# Designing a nanobody against a WGR domain-containing protein

The target is a WGR domain-containing protein from Bradyrhizobium valentinum, possibly a single domain of it.

Target sequence: MRSADVQEGFYYEKANRRGWLRLAVKVRGDTVTYIDFTGIGECTGFGRWAQRRLTLAEARAEFPREVAKISEQIAIVSAKAEATNFRARHS

Starting nanobody, numbered sequentially along the chain: QVQLVESGGGLVQAGDSLRVSCAGSGFVFELAGMGWFRQAPGKEREFVASISPRGSAYYADSVRGRFTISRDNAESMMYLQMNSLKPEDTAVYYCAAQNLLFSPRLYRGEVDYWGQGTQVTVSS

Here is the predicted structure of the unmutated complex.
Amino acid sequence: MRSADVQEGFYYEKANRRGWLRLAVKVRGDTVTYIDFTGIGECTGFGRWAQRRLTLAEARAEFPREVAKISEQIAIVSAKAEATNFRARHS
Amino acid sequence: QVQLVESGGGLVQAGDSLRVSCAGSGFVFELAGMGWFRQAPGKEREFVASISPRGSAYYADSVRGRFTISRDNAESMMYLQMNSLKPEDTAVYYCAAQNLLFSPRLYRGEVDYWGQGTQVTVSS
């Protein structure tokens, strides 16, 4: 799919790789910030990587284990970012 | 498509309590800072309260101690519990969101998404 068609808040499955998911968090031009099972990432050409868009409900129904791993990474990313911002604001 | 939908506004008497809600969709709710702003007739839109993804809250001085902001990330909902309401709390209340904001304070100029607003009217 085209990178311009990537939407924040949707899961994307890798072309020809069942269950390899990325959650698109932020889109700026051709650059997409995403969460996968390893954490937060950023790339260009995200639309060429992705074959299929899934809502949260669709992704959870079809890929419950993979969505659970991404949910764990969301919590880790959020906690690390908040701790860093708190220290920066108080130093 | 991002949507922020407020509900729960209405007409109440001074001293009453009211809870307004915001449903968020079309973005990663649990990675967004969320907040409430309000606008009275003839005034600029002003900050009320905001809350980080993990639940750290920040309040305007005029509402601290009376209002409580909260969020339910599992349901993609944010709430504002308004107690001891005063006529000066009368305004349209707007839900606001900023993607990837991890500190508790949300600034009006940095809001990525706005709701349509819900009217709260407090009569004496």
């Amino acid at each position: 799919m085209r990178s311009a068609d990537v939407q924040e808040g949707f899961y994307y499955e890798k072309a020809n790789r069942r269950g390899w998911l990325r959650l698109a968090v932020k889109v700026r031009g051709d650059t997409v910030t995403y969460i996968d099972f390893t954490g937060i990432g950023e790339c260009t050409g995200f639309g060429r990587w992705a074959q299929r868009r899934l809502t949260l409900a669709e992704a959870r129904a079809e890929f419950p284990r993979e969505v659970a791993k991404i949910s764990e990474q969301i919590a880790i990313v959020s906690a690390k970012a908040e701790a860093t911002n708190f220290r920066a604001r108080h130093s | 498509q991002v949507q922020l939908v407020e509900s729960g506004g209405g007409l109440v008497q001074a001293g009453d309590s009211l809870r307004v809600s915001c449903a968020g969709s079309g973005f990663v709710f649990e990675l967004a800072g969320m907040g409430w702003f309000r606008q009275a007739p003839g005034k600029e839109r002003e900050f009320v309260a905001s809350i980080s993804p993990r639940g750290s809250a920040y309040y305007a001085d005029s509402v601290r101690g009376r209002f409580t902001i909260s969020r339910d990330n599992a349901e993609s909902m944010m709430y504002l519990q308004m107690n001891s309401l005063k006529p000066e709390d009368t305004a349209v209340y707007y839900c606001a969101a900023q993607n990837l904001l991890f500190s508790p304070r949300l600034y009006r100029g940095e809001v990525d998404y706005w709701g349509q607003g819900t009217q709260v009217t407090v009569s004496s």

None of these binders has been made or tested, so all structures and binding outcomes are computed predictions.

## The CDR2 loop and the edges of the interface

The first design, E30Y/Y113K, is predicted to underperform the starting nanobody, which remains the parent. In the parent, E30 of CDR1 only grazes target I74 and S78, while Y113 of CDR3 hydrogen-bonds to target E8. The mutant has no reliable pose, so its contacts are unknown. Lysine could in principle pair with a glutamate, but it may be a poor stand-in for the rigid tyrosine ring. Either mutation could be responsible.

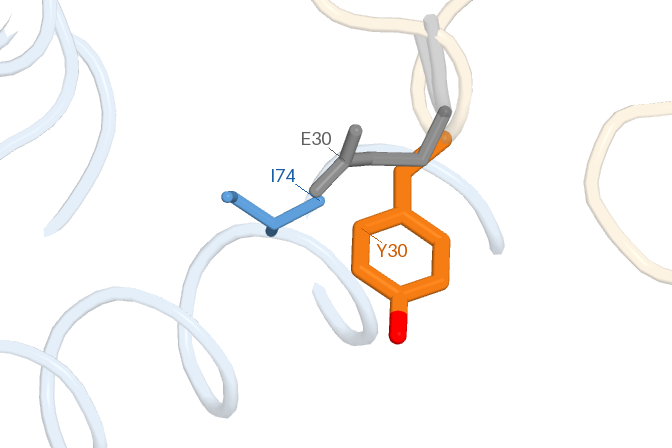
E30Y beside target I74, with the old side chain in gray, the new one in orange and target residues in blue. The close-ups each come from a single predicted structure, whose polar contacts are dashed; the text follows the consensus of the predictions, so the two can differ.

For the mutant S52G/P53S, predicted binding is diminished. In CDR2, S52 hydrogen-bonds to target E82, and P53 sits lightly against target S78 and E82. Glycine removes the hydroxyl, and both mutations give the backbone more freedom. Either effect might explain why this design cannot be placed on the target with confidence.

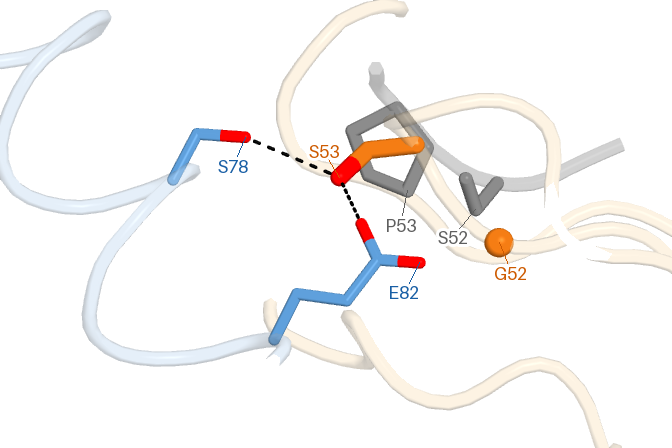
S52G/P53S with target S78 and E82.

Introduced into the parent, R54I produces a predicted loss in binding. R54, also in CDR2, lies along the target helix at S78, A79 and E82, and its backbone hydrogen-bonds to that glutamate. No dependable pose emerges with isoleucine. A short, branched side chain probably cannot reproduce the way arginine's long stem and flat, charged tip cover this surface.

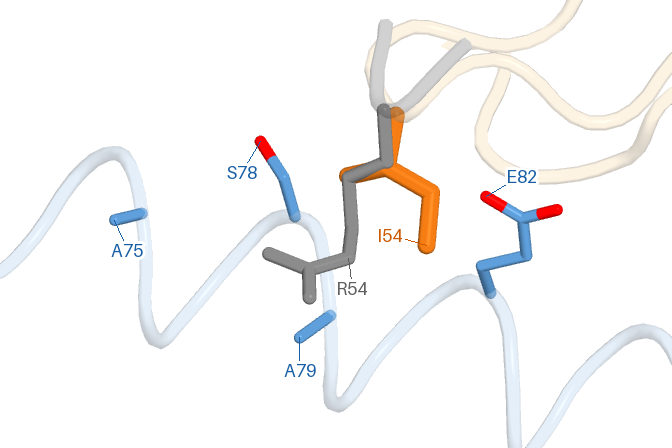
R54I with target A75, S78, A79 and E82.

## The middle of CDR3

Once L101N is introduced, the modelled interaction strengthens, and this design becomes the parent. Neither leucine nor asparagine makes a consistent contact with the target here, so the contacts at this position do not explain the gain. A polar side chain may suit an exposed spot better, or asparagine may favor a useful turn in the loop.

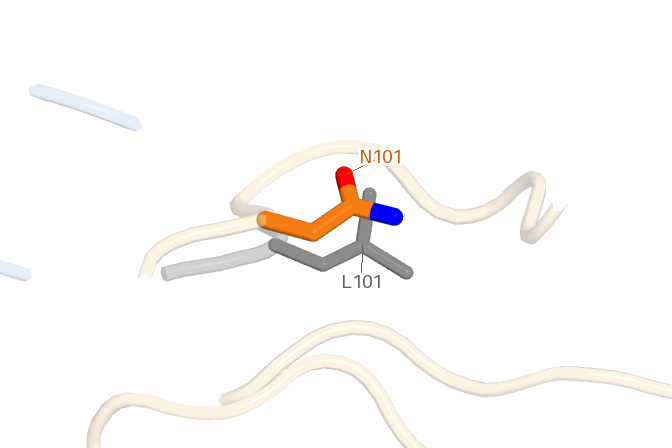
L101N, with no target residue close enough to be drawn.

If S103A is made, the binder is expected to bind better, and the mutation is carried forward alongside L101N. Serine rests against N85 in a target loop, and alanine does the same. With no change of partner, the reason is uncertain. One reading is that a small methyl group fits this spot without leaving a hydroxyl in need of a hydrogen bond.

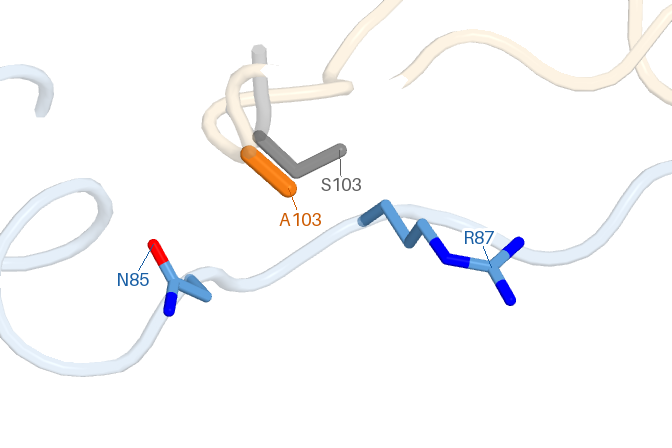
S103A with target N85 and R87.

## CDR1, position 52 and the far end of CDR3

The next design, V28R, is predicted to underperform the parent by a wide margin. V28 of CDR1 sits against L23 and V25, two hydrophobic residues on a target strand. The arginine design has no trustworthy pose. A long, charged side chain is probably hard to accommodate where a compact valine meets a nonpolar patch.

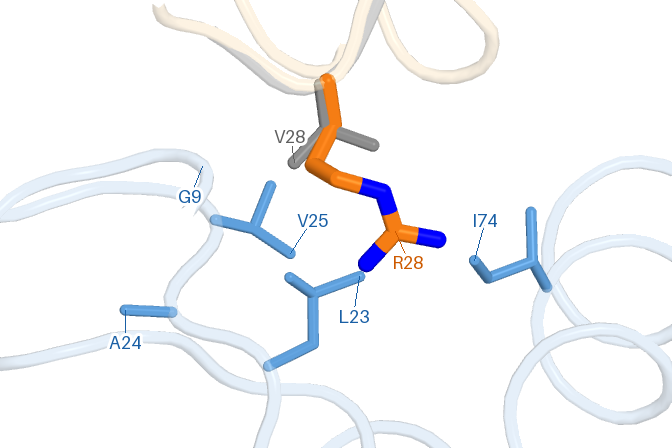
V28R, laid onto the parent's pose, with target G9, L23, A24, V25 and I74.

With V111P, predicted binding is greatly diminished, and again no pose can be assigned with confidence. V111 of CDR3 only brushes target H90, which seems too little contact to account for so large a loss. Proline restricts the backbone and removes its amide hydrogen, so the likelier explanation is a change in the shape of CDR3.

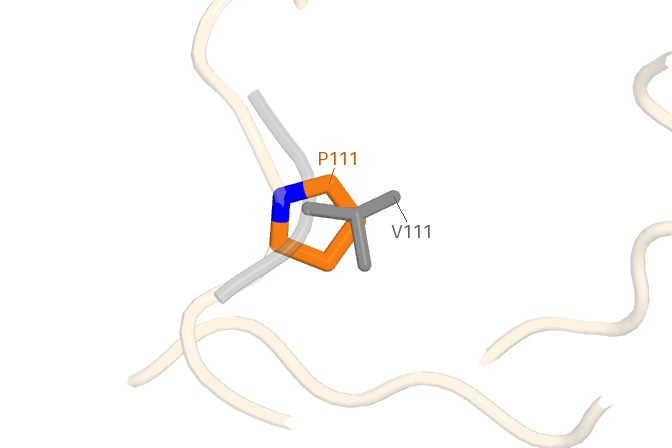
V111P, with no target residue near enough to be shown.

Introduced together, S52T/E110A produce a loss in predicted binding. S52 is only marginally in contact with target E82 in this parent, whereas T52 both hydrogen-bonds to it and presses against it. In CDR3, E110 forms salt bridges with target R87 and R89, and alanine keeps no stable contact.

Other contacts shift too. Binder Q98 and L100 lose their hydrogen bonds to the backbone of target A88, and R54 trades a salt bridge with target E82 for a backbone hydrogen bond. F102 gains contact with target E82, and P104 with target R89. A looser hold on the target loop is a plausible cost, but this design alone cannot separate the two mutations.

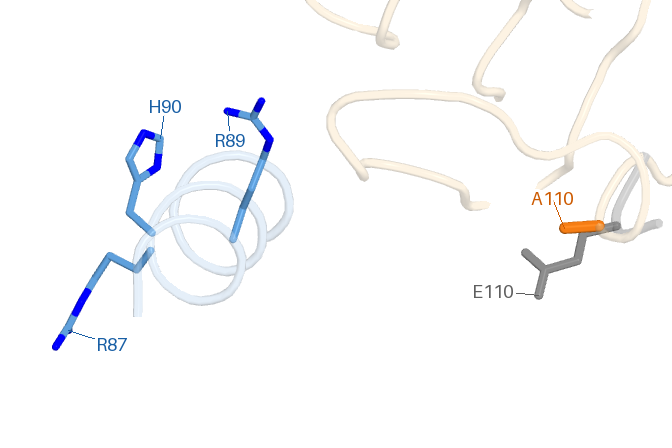
E110A with target R87, R89 and H90.

Once L31F/D112S is introduced, the modelled interaction weakens. L31 of CDR1 nestles among target V25, I35 and I74, and phenylalanine keeps these contacts while also reaching target V77. In CDR3, serine gives up the salt bridge from D112 to target K26 and its hydrogen bond to target H90. Binder N99 also loses its hydrogen bond to target E8, and L100 its contact with target T33. The lost polar contacts may outweigh the added packing, although the larger ring could itself be disruptive.

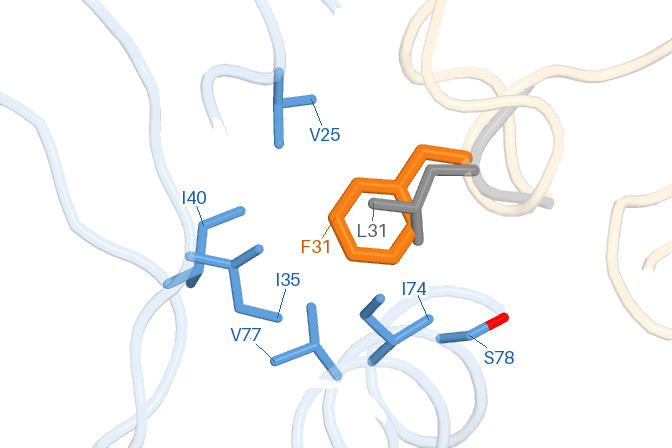
L31F with target V25, I35, I40, I74, V77 and S78.

## Along the target helix

If R54K is made, the binder is expected to bind much worse. In this parent, R54 lies across target S78, A79 and E82 and forms a salt bridge with E82. Lysine keeps the positive charge, yet yields no credible pose. Taken with R54I, this suggests that neither charge nor hydrophobic bulk is enough, and that the position depends on arginine's reach and broad guanidinium group.

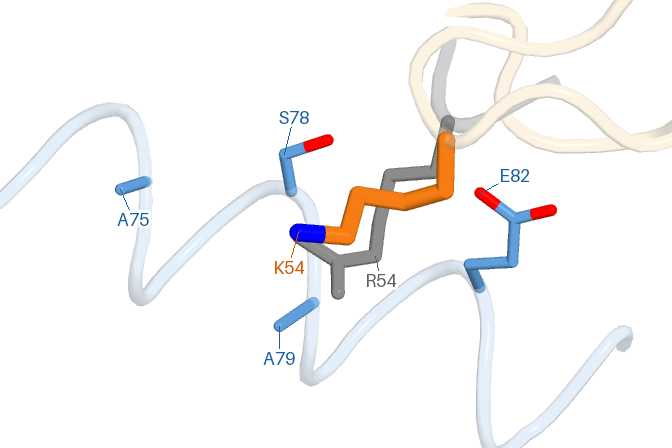
R54K with target A75, S78, A79 and E82.

Assessed alone, S52T is predicted to perform like the parent and is not kept. Threonine again turns a glancing contact with target E82 into a hydrogen bond with packing, while R54 again swaps its salt bridge for a backbone hydrogen bond. L31 shifts from target I35 to S78, F102 picks up target E82, and Q98 lets go of target A88. These exchanges appear to cancel, which points to E110A as the likely source of the loss in S52T/E110A.

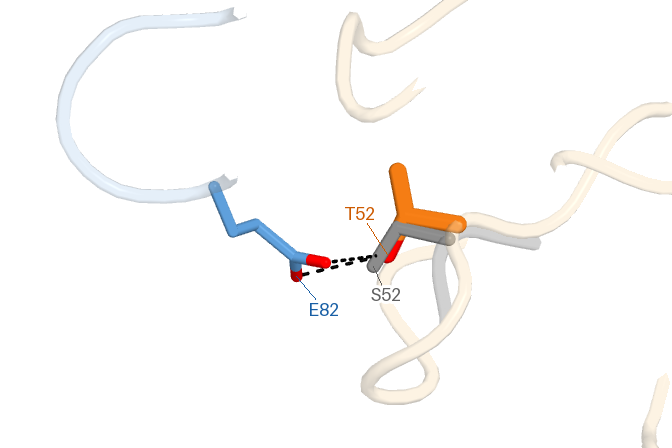
S52T with target E82.

In the mutant L31M/E110R, predicted binding is roughly preserved, and the parent stays. Methionine meets the same target residues as leucine: V25, I35 and I74. Arginine at 110 loses the salt bridges to target R87 and R89 and finds no lasting partner. Binder Q98, N101 and F102 also lose contacts with target A88, R87 and F86, respectively.

The contacts do not explain why so many losses cost so little. Methionine may compensate, or the salt bridges may matter less than E110A suggests, with alanine being unfavorable for some other reason.

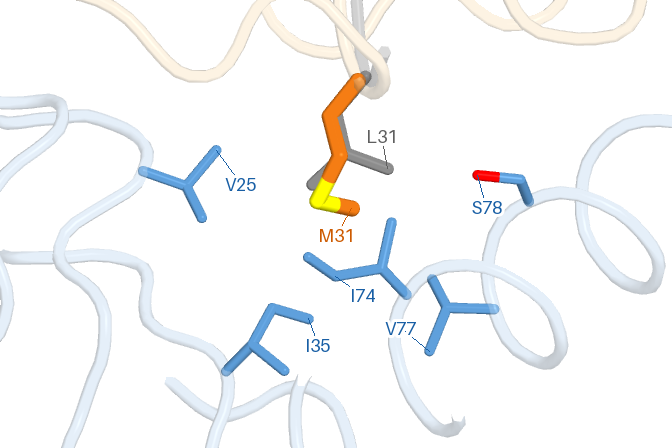
L31M with target V25, I35, I74, V77 and S78.

## Where the helix meets the target loop

Introduced into the parent, P104H produces a large predicted loss in binding. P104 of CDR3 just reaches target N85, and histidine makes no persistent contact. E30 gains packing against target I74, but D112 loses its salt bridge with target K26. These distant changes suggest that proline helps hold CDR3 in shape, a role that would not show in its own contacts.

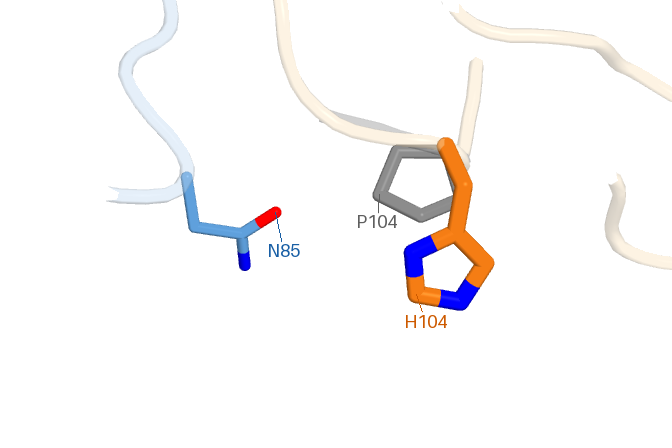
P104H with target N85.

Once F102L is introduced, the modelled interaction weakens sharply. F102 of CDR3 packs against target S78 and A81 in the helix and F86 in the following loop, and it forms a hydrogen bond with F86 from backbone to backbone. The leucine design has no well-defined pose. Leucine is also hydrophobic, so the ring's size and flat shape are probably what allow it to span helix and loop.

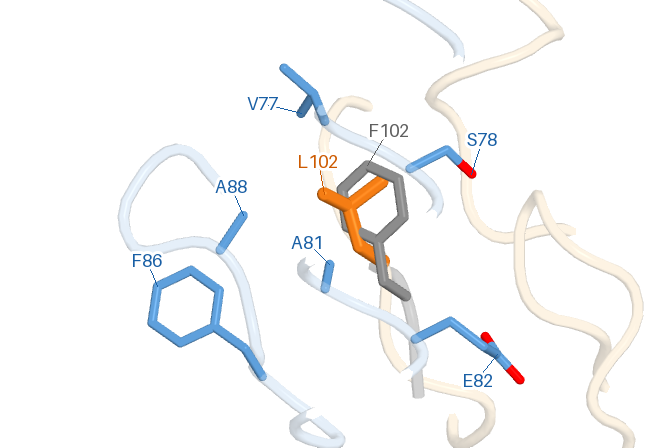
F102L with target V77, S78, A81, E82, F86 and A88.

If S52H/V111T is made, the binder is expected to bind far worse. The parent's S52 and V111 make only faint contact with target E82 and H90, respectively, and the mutant cannot be placed reliably. Histidine may be too bulky for a spot that accepts serine or threonine. Alternatively, a polar threonine at 111 may unsettle CDR3, as proline perhaps does. The two effects cannot be told apart here.

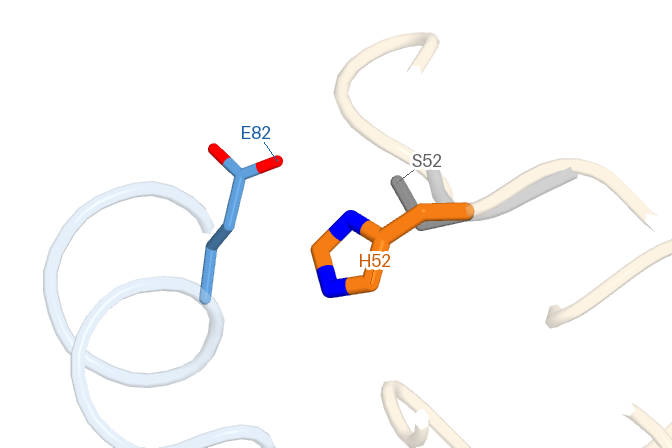
S52H, laid onto the parent's pose, with target E82.

## The target strand at K26 and the helix at E82

The design Q98A/N99T is predicted to outperform the parent and replaces it. Both positions lie early in CDR3. Alanine gives up the hydrogen bond from Q98 to the backbone of target A88. N99 hydrogen-bonds to target E8 and the backbone of target V25 while resting on K26. T99 instead concentrates on target K26, keeping the packing and hydrogen-bonding to it through both backbone and side chain.

Elsewhere, L31 moves from target I35 to S78, F102 gains target E82, and E110 loses its salt bridge with target R89. The salt bridge from R54 to target E82 gives way to a backbone hydrogen bond. A closer fit to K26 is a reasonable explanation for the gain, but neither mutation is assessed alone, so the credit belongs to the pair.

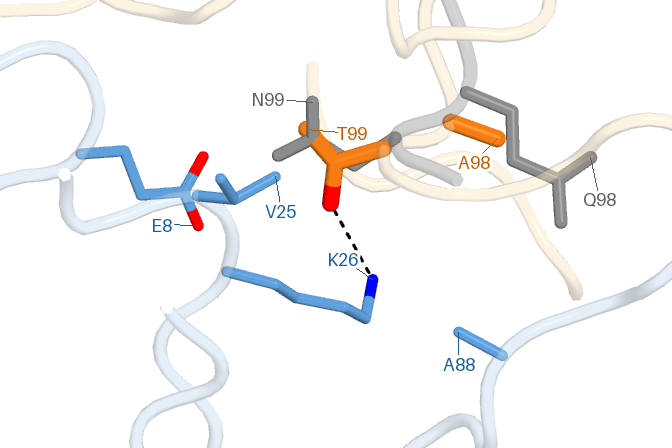
Q98A/N99T with target E8, V25, K26 and A88.

With S52T on this new parent, predicted binding is preserved, and serine stays. S52 now hydrogen-bonds to target E82 already, so threonine adds only some packing against the same residue. Similar outcomes on two parents suggest that the extra methyl group fits but contributes little.

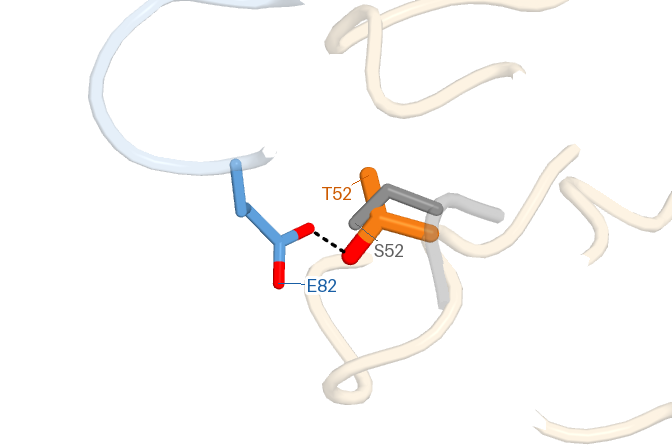
S52T with target E82.

Introduced into the parent, L100V/A103W produces a large loss in predicted binding and is set aside. L100 of CDR3 lies against target V25, K26 and T33, and its backbone hydrogen-bonds to that of target A88. The shorter valine retains only V25 and K26. A103 contacts target N85 and R87, whereas tryptophan, despite its size, keeps only N85.

T99 also loses a hydrogen bond to target K26, and F102 its backbone bond to target F86. L31 returns from target S78 to I35, and new polar contacts from S56 to target E82 and from D112 to target R28 do not make up the difference. CDR3 seems to be pushed out of its fit, though either mutation could be the cause.

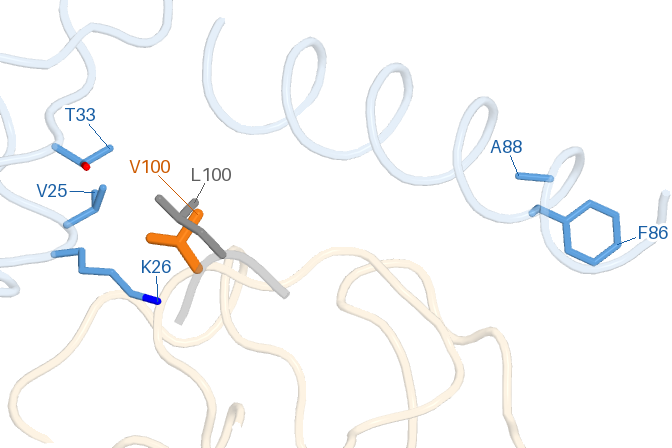
L100V with target V25, K26, T33, F86 and A88.

## The interface as a whole

The best design overall carries Q98A/N99T/L101N/S103A. It is predicted to bind far better than the starting nanobody, with moderate confidence in the modelled interface.

Final sequence: QVQLVESGGGLVQAGDSLRVSCAGSGFVFELAGMGWFRQAPGKEREFVASISPRGSAYYADSVRGRFTISRDNAESMMYLQMNSLKPEDTAVYYCAAATLNFAPRLYRGEVDYWGQGTQVTVSS

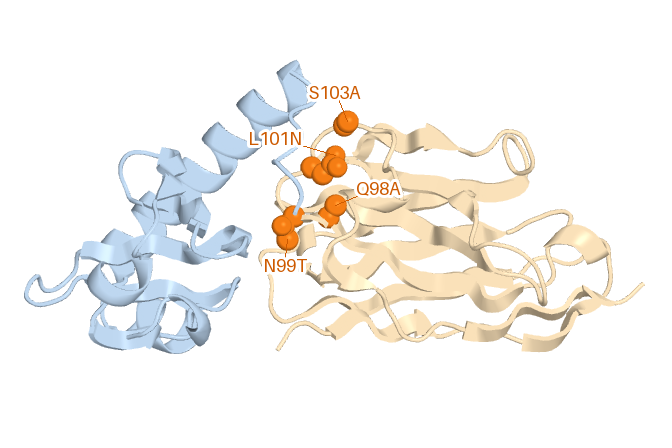
The final complex, with the target in pale blue, the binder in pale orange and side chains that differ from the start as orange spheres.

Along the target helix, the predictions favor arginine at binder position 54, lying over S78, A79 and E82, and a small hydroxyl side chain at 52 facing E82. They favor phenylalanine at 102, bridging the helix and target F86. Even the conservative mutations R54K and F102L carry large predicted costs.

On the target strand, they favor compact nonpolar packing: binder V28 against L23 and V25, and leucine or perhaps methionine at 31 against V25 and I74. Target K26 is held by binder T99, introduced with A98, and by L100 and D112, while binder Y113 hydrogen-bonds to target E8. The support for these preferences at 31, 99, 100, 112 and 113 comes from paired mutations and is less direct.

Along the target loop, the favored design pairs the backbones of binder L100 and F102 with target A88 and F86. It has asparagine at 101 and a small alanine at 103. Binder R105, Y107 and E110 gather around target R87, although the charge at 110 does not appear essential.

The predictions argue against arginine at binder position 28, against replacing R54 or F102, and against mutations likely to reshape CDR3, such as P104H and V111P. More tentatively, they disfavor bulky side chains at 52 and 103.